# Shaping a minibinder against Cas2

The target is the CRISPR-associated endoribonuclease Cas2 from Gammaproteobacteria: MAKTTEVIIAYDIEDNKTRTRLFNQLKDVGMISIQKSVMWGRLLPADIKLAKRILSSEIESGNDKVFILVSKLSENAQFYGLAPDFEEYDGHGIF

The starting binder has 65 residues: MSRYEKIRKLIEEGKYKEALEEFIKLLPEEPDESTELAKLIKLFFEAMAKGKIKNSEDFEIEYFQ

Structure prediction before any mutation:
Amino acid sequence: MAKTTEVIIAYDIEDNKTRTRLFNQLKDVGMISIQKSVMWGRLLPADIKLAKRILSSEIESGNDKVFILVSKLSENAQFYGLAPDFEEYDGHGIF
Amino acid sequence: MSRYEKIRKLIEEGKYKEALEEFIKLLPEEPDESTELAKLIKLFFEAMAKGKIKNSEDFEIEYFQ
Repeated sequence: MAKTTEVIIAYDIEDNKTRTRLFNQLKDVGMISIQKSVMWGRLLPADIKLAKRILSSEIESGNDKVFILVSKLSENAQFYGLAPDFEEYDGHGIF
Repeated sequence: MSRYEKIRKLIEEGKYKEALEEFIKLLPEEPDESTELAKLIKLFFEAMAKGKIKNSEDFEIEYFQ
């Protein structure tokens, strides 16, 4: 059975177009915005690898920074069938 | 005291493993404290820039710059 893992990505990217593109790419991976420039999701291992590739391809060395935090805690059983109590941050029109 | 405040104090004490473990558990449960989340993210970035956060049995972290 495929096991999903909680992932948090936070970024500080100067270029607006790059930041918007990253936001949309992370949403396509399956993450949601929980705060300006903070994304959360439950991702399969393959999607975590994809997210890391996206992060490394989008940041500009010396100006941008990002971290990805991957939980190893017991994640699937506690969230099985239930969504976290997040209210998605309003980034739909602005990023 | 709020759970965000607990995490901030753990960071101040250099207990980064414990801080991140609490942070991971907090996010599904505490959606209404957005300014506190931003403060914690800033502190985590600062700690990572100084090389103070390492992987543990409970999480993996990767920092890109």

The site centres on the target's K65–S71 strand. A binder strand runs alongside it, while the binder's second and third helices cover hydrophobic target residues, including F67 and L69. All structures and outcomes here come from computation, and none has been measured.

Each mutant is made from and compared with the reference, the best design so far. Mutations always name binder residues.

## The strand pairing and the third helix

Would S34A+E60I be a gain or a loss for binding? A large predicted loss. In the reference, binder S34 has a backbone hydrogen bond to target Q35, while binder E60 pairs with target V70's backbone and forms a salt bridge with K72. Isoleucine cannot supply that charge, but the mutant has no reliable pose, and either mutation could be responsible.

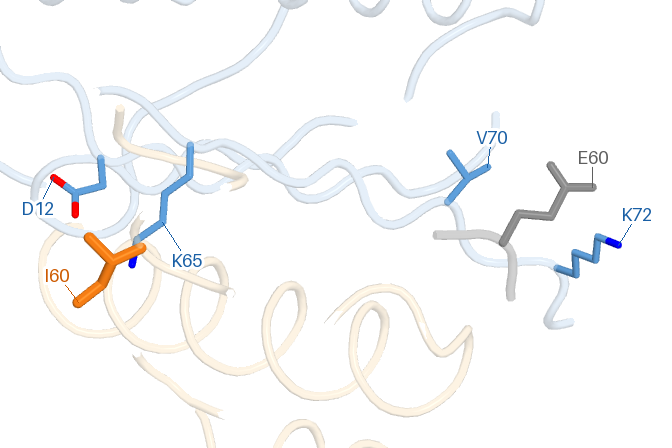
E60I overlaid on the reference pose near target V70 and K72, with the old side chain gray, the new one orange and target residues blue. Only one of the repeated predictions is pictured each time, with dashes for its possible hydrogen bonds; the description keeps to bonds found in a majority of the models.

Does Y63R leave the binder better or worse at holding the target? Much worse, by prediction. The tyrosine rests against target K65, whereas arginine only grazes V66 and F67, and binder F64 stops nestling against target V66. A ring probably suits the lysine's hydrocarbon stem better than another positive charge does.

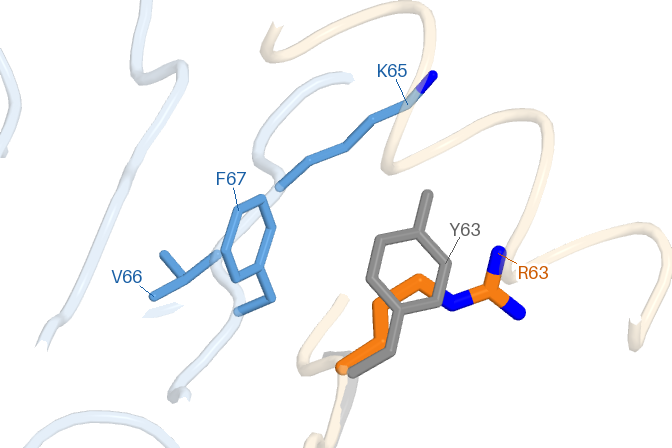
Y63R beside target K65, V66 and F67.

Is E62K+Y63R likely to hurt the interaction? Yes, severely, and the model finds no dependable pose. Binder E62 pairs with target I68's backbone and forms a salt bridge with K52, which lysine would be expected to repel. Y63R is already damaging alone, so the cost of E62K is unclear.

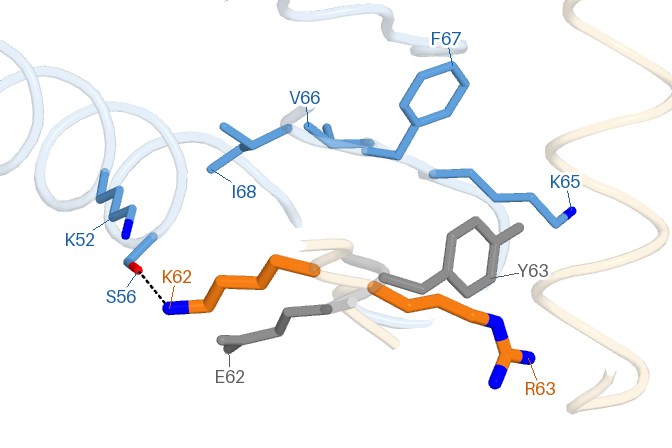
E62K+Y63R with target K52, S56 and K65–I68.

How does F45L+E62K affect the thermodynamic favourability of binding? The prediction drops sharply, leaving the placement uncertain. Binder F45, on the third helix, spans target A10, Y11 and K65–F67. Leucine may cover less of this patch, but the charge reversal at 62 could also explain the loss.

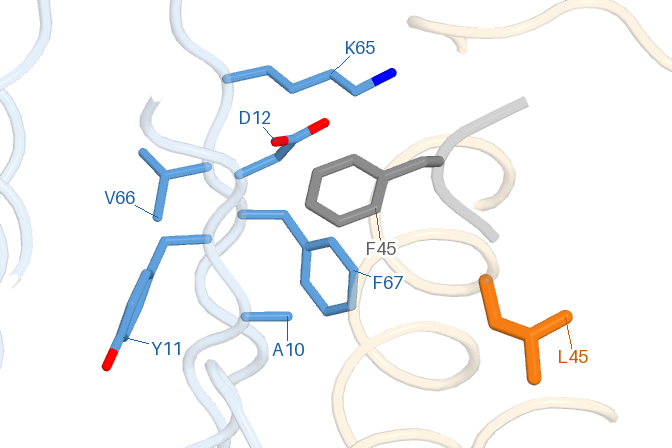
F45L overlaid on the reference pose, among target A10–D12 and K65–F67.

## The helices and the hydrophobic face

Does E21I+P28K show enhanced affinity? Yes, predicted affinity improves. On the second helix, E21 has no lasting target contact, but isoleucine reaches target L73. Lysine at 28 trades proline's contact with target P84 for a salt bridge with E6, while binder F44 eases away from target F67. Both new contacts make chemical sense, though neither can be credited alone. This mutant becomes the reference.

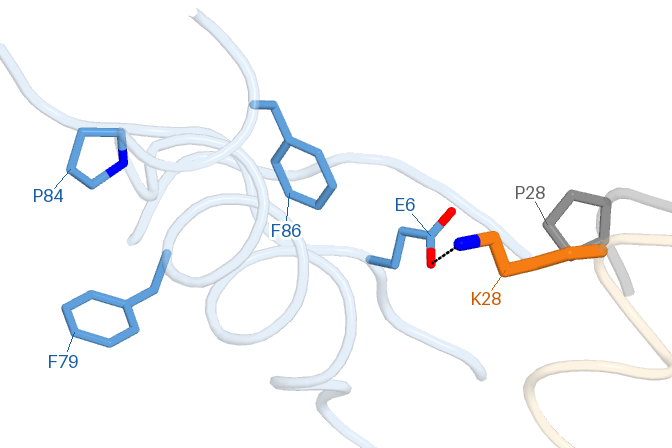
P28K with target E6, F79, P84 and F86.

How does F44Y bind compared with the reference? Far more weakly, the model predicts. Tyrosine sits against target F67, which the phenylalanine only brushes, and binder F45 gains target D12, but binder I24 loses target L73. The hydroxyl may be awkward in these greasy surroundings, although the contacts hardly explain so large a drop.

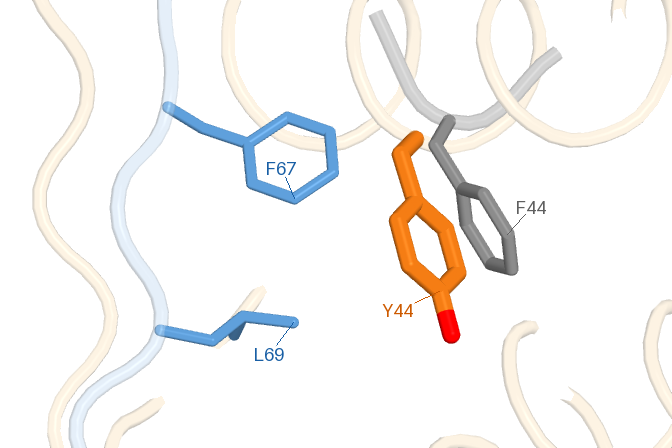
F44Y near target F67 and L69.

Is L20Q+M48Y a gain or a loss? A heavy predicted loss, with no trustworthy pose. Binder L20 lightly touches target L69, and binder M48 leans on target F67. Added polarity at 20, added bulk at 48, or both may disturb this hydrophobic layer.

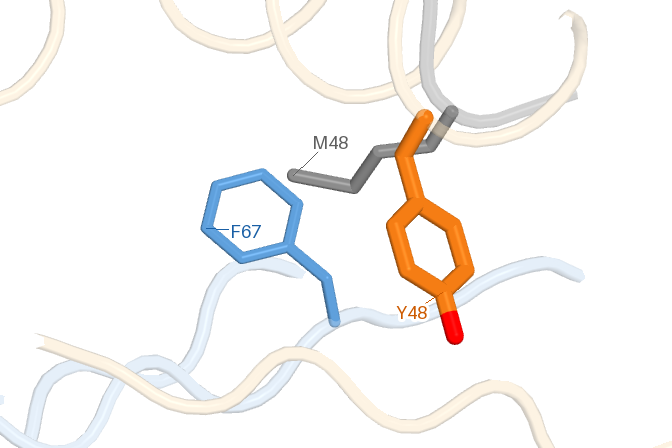
M48Y overlaid on the reference pose beside target F67.

## The strand and its helical neighbours

Does E57K+F59D fare better or worse than the reference? Its binding is modelled as far worse. Position 57 loses its faint contact with target K72, and position 59 exchanges hydrophobic contact with target L69 for a salt bridge to K52. Binder D58 also lets go of target K72's backbone and L73. Binder L20 and I21 pick up contacts, but these apparently cannot offset the loosened start of the strand.

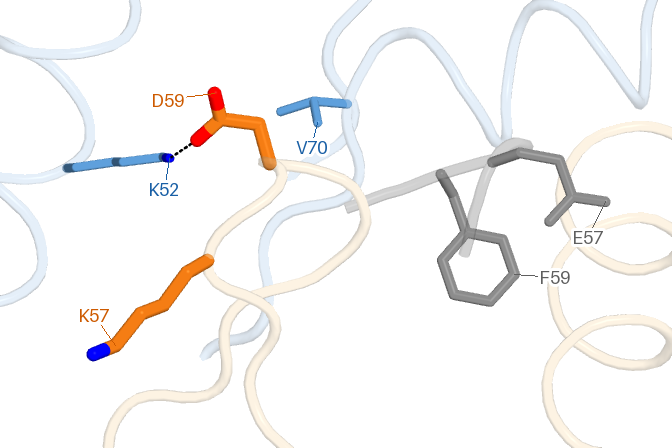
E57K+F59D near target K52 and V70, with the old binder overlaid on the new pose.

Should we expect F45M+I61V to hurt? No, predicted binding stays about the same, and the reference stands. Methionine covers most of the phenylalanine's patch, swapping target A10 for D12, while the shorter valine only skims target F67–L69. A flexible hydrophobic chain seems acceptable at 45, at least in this combination.

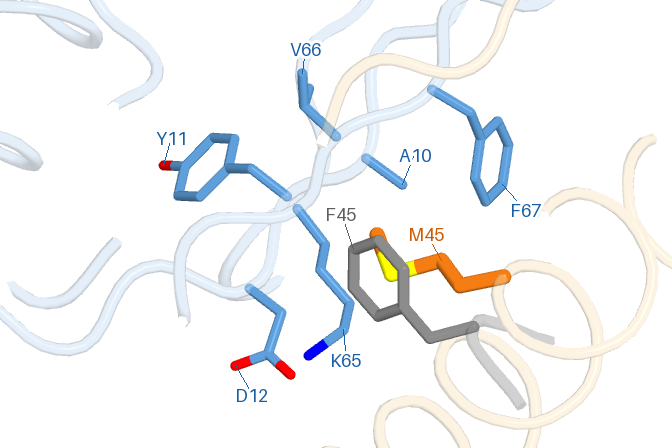
F45M among target A10–D12 and K65–F67.

What does F44W+I61L do to the favourability of binding? It falls steeply in the model. Tryptophan engages target F67 more fully, and leucine keeps isoleucine's contacts with F67 and L69. Yet binder I24, I41 and F45 lose target L73, A10 and Y11, respectively. As with F44Y, a larger ring may displace its neighbours, though I61L could contribute.

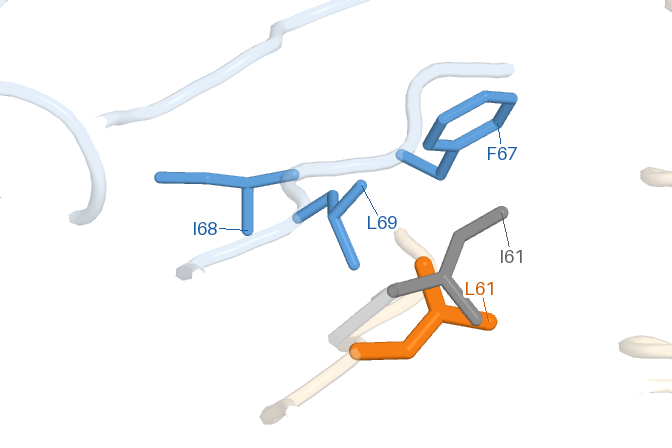
I61L against target F67, I68 and L69.

## The end of the strand

Does F64N enhance affinity? No, predicted affinity is greatly diminished, and no convincing pose emerges. Binder F64 lies against target L55, S56 and V66 and pairs with V66's backbone. Asparagine could in principle keep the backbone bond, so losing the large hydrophobic ring is the likelier cause.

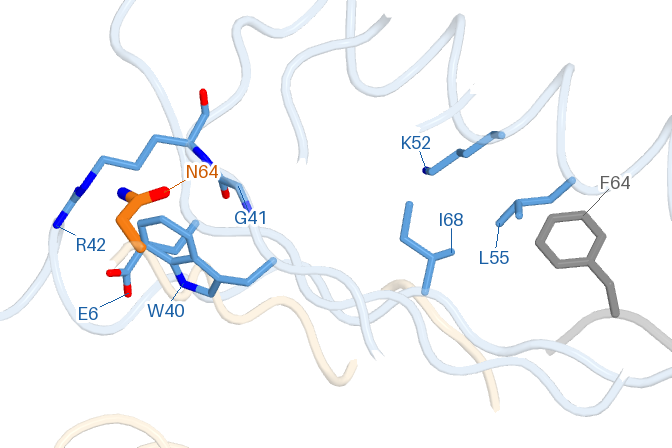
F64N overlaid on the reference pose, with target residues including W40, K52, L55 and I68.

How does F23V+Q65R compare with the reference? It is expected to bind much more weakly. Valine loses the contact that binder F23 makes with target L69. The terminal arginine, like the glutamine, merely grazes target I59, D64 and K65. Binder I41 gains target F67, but binder F64 loses its packing with target V66. A gap at 23 is a plausible cause, though untested alone.

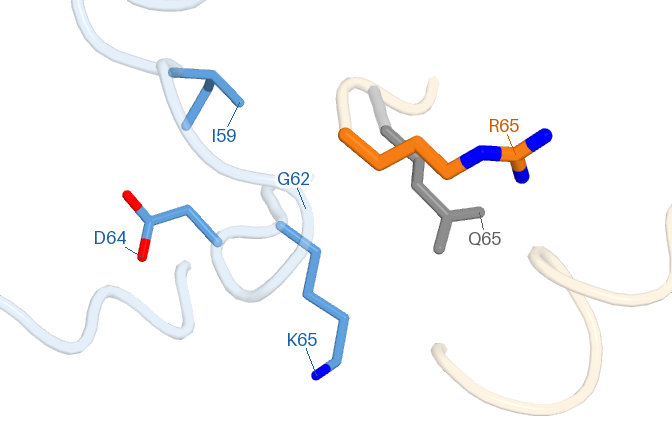
Q65R near target I59, G62, D64 and K65.

## Along the third helix

Would M48L count as a gain or a loss? A predicted gain. Leucine keeps methionine's contact with target F67, while binder F44 and L20 settle against target F67 and L69, respectively. A compact, less flexible side chain may let the surrounding layer fit more snugly. M48L joins the reference.

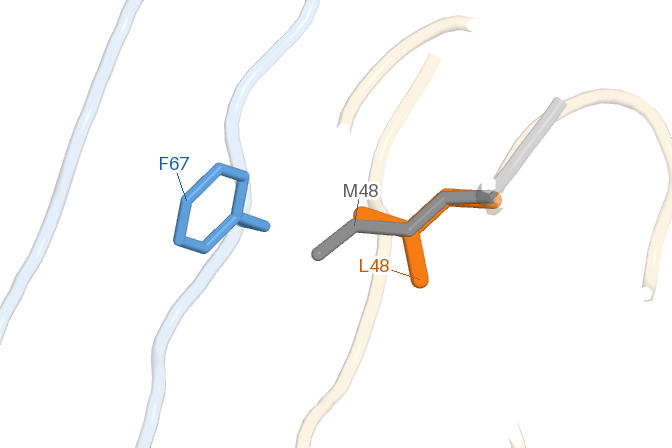
M48L beside target F67.

Is the F45Y mutant a better or a worse partner for the target than the reference? A worse one, according to the prediction. Tyrosine keeps target K65 and V66 but gives up Y11 and F67. The second helix rearranges too: binder F23 moves from target L69 to F67, and binder I24 loses target S71 and L73. Since methionine is tolerated alongside I61V, the trouble is probably the hydroxyl's polarity or extra reach.

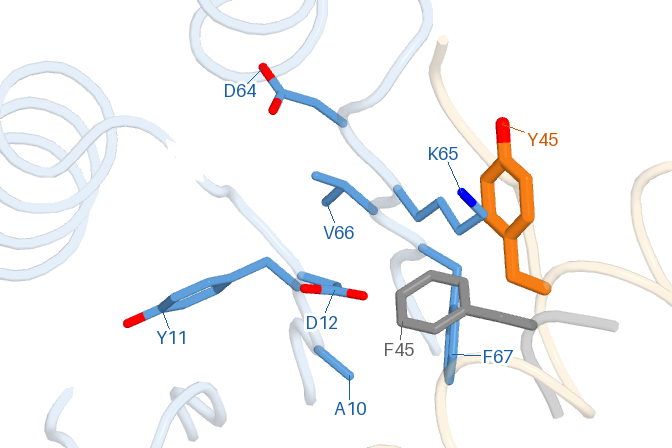
F45Y among target A10–D12 and D64–F67.

## Charged and polar positions

Is S34A+E62K likely to harm binding? Yes, the predicted damage is large, and the pose is unresolved. Binder S34 has only slight contact with target Q35 in this reference, whereas binder E62 still holds its salt bridge with target K52. That points toward the charge reversal, although both mutations appear only in pairs, all of which fare badly.

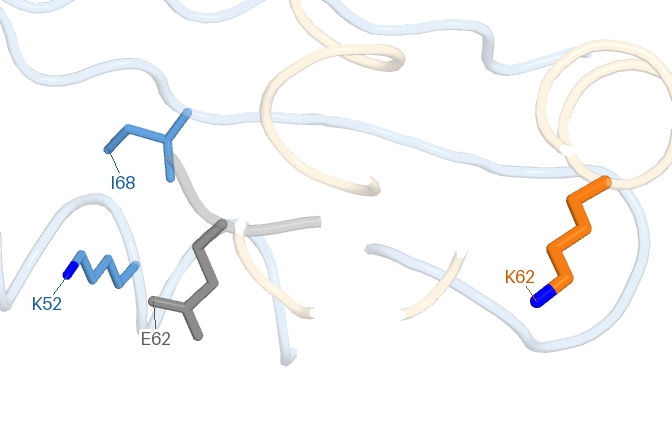
E62K overlaid on the reference pose near target K52 and I68.

How is the favourability of binding affected by K39D? The prediction is essentially unchanged, so the reference stays. Neither lysine nor aspartate at this third-helix position makes a persistent target contact, which probably explains why this charge reversal is tolerated.

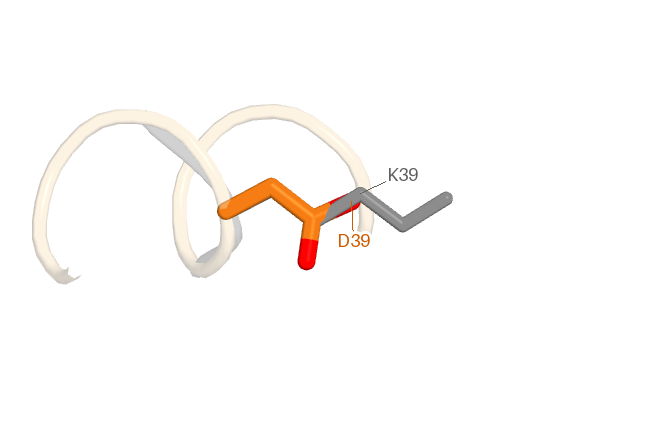
K39D, with no target residue close enough to be drawn.

## What this target wants

The best design carries E21I+P28K+M48L, has a confidently modelled interface, and is predicted to bind far better than the start: MSRYEKIRKLIEEGKYKEALIEFIKLLKEEPDESTELAKLIKLFFEALAKGKIKNSEDFEIEYFQ

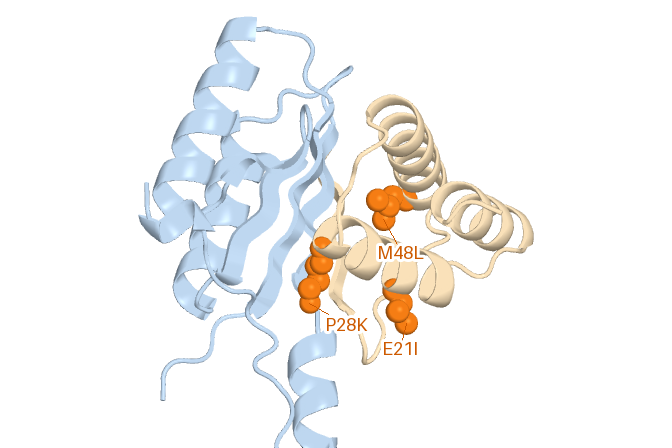
The final complex, with the target pale blue, the binder pale orange and side chains that differ from the start as orange spheres.

The predictions favor a binder strand whose positions 58, 60, 62 and 64 pair with the backbones of target K72, V70, I68 and V66. Along it, they favor an acid at 62 facing target K52, aromatic rings at 63 and 64, and hydrophobic side chains at 59 and 61 over target L69.

On the helices, the favored design has phenylalanine at 44 and 45 and leucine at 48 around target F67, with binder L20, F23 and I24 covering target L69. Isoleucine at 21 and lysine at 28, tested together, add contacts with target L73 and E6.

The models argue against hydroxyls on the rings at 44 and 45, arginine at 63 and asparagine at 64. Evidence from paired mutations also cautions against lysine at 62, aspartate at 59, a smaller residue at 23 and bulkier ones at 44 or 48. A new salt bridge or a closer contact is not enough by itself: the rest of the interface has to stay seated.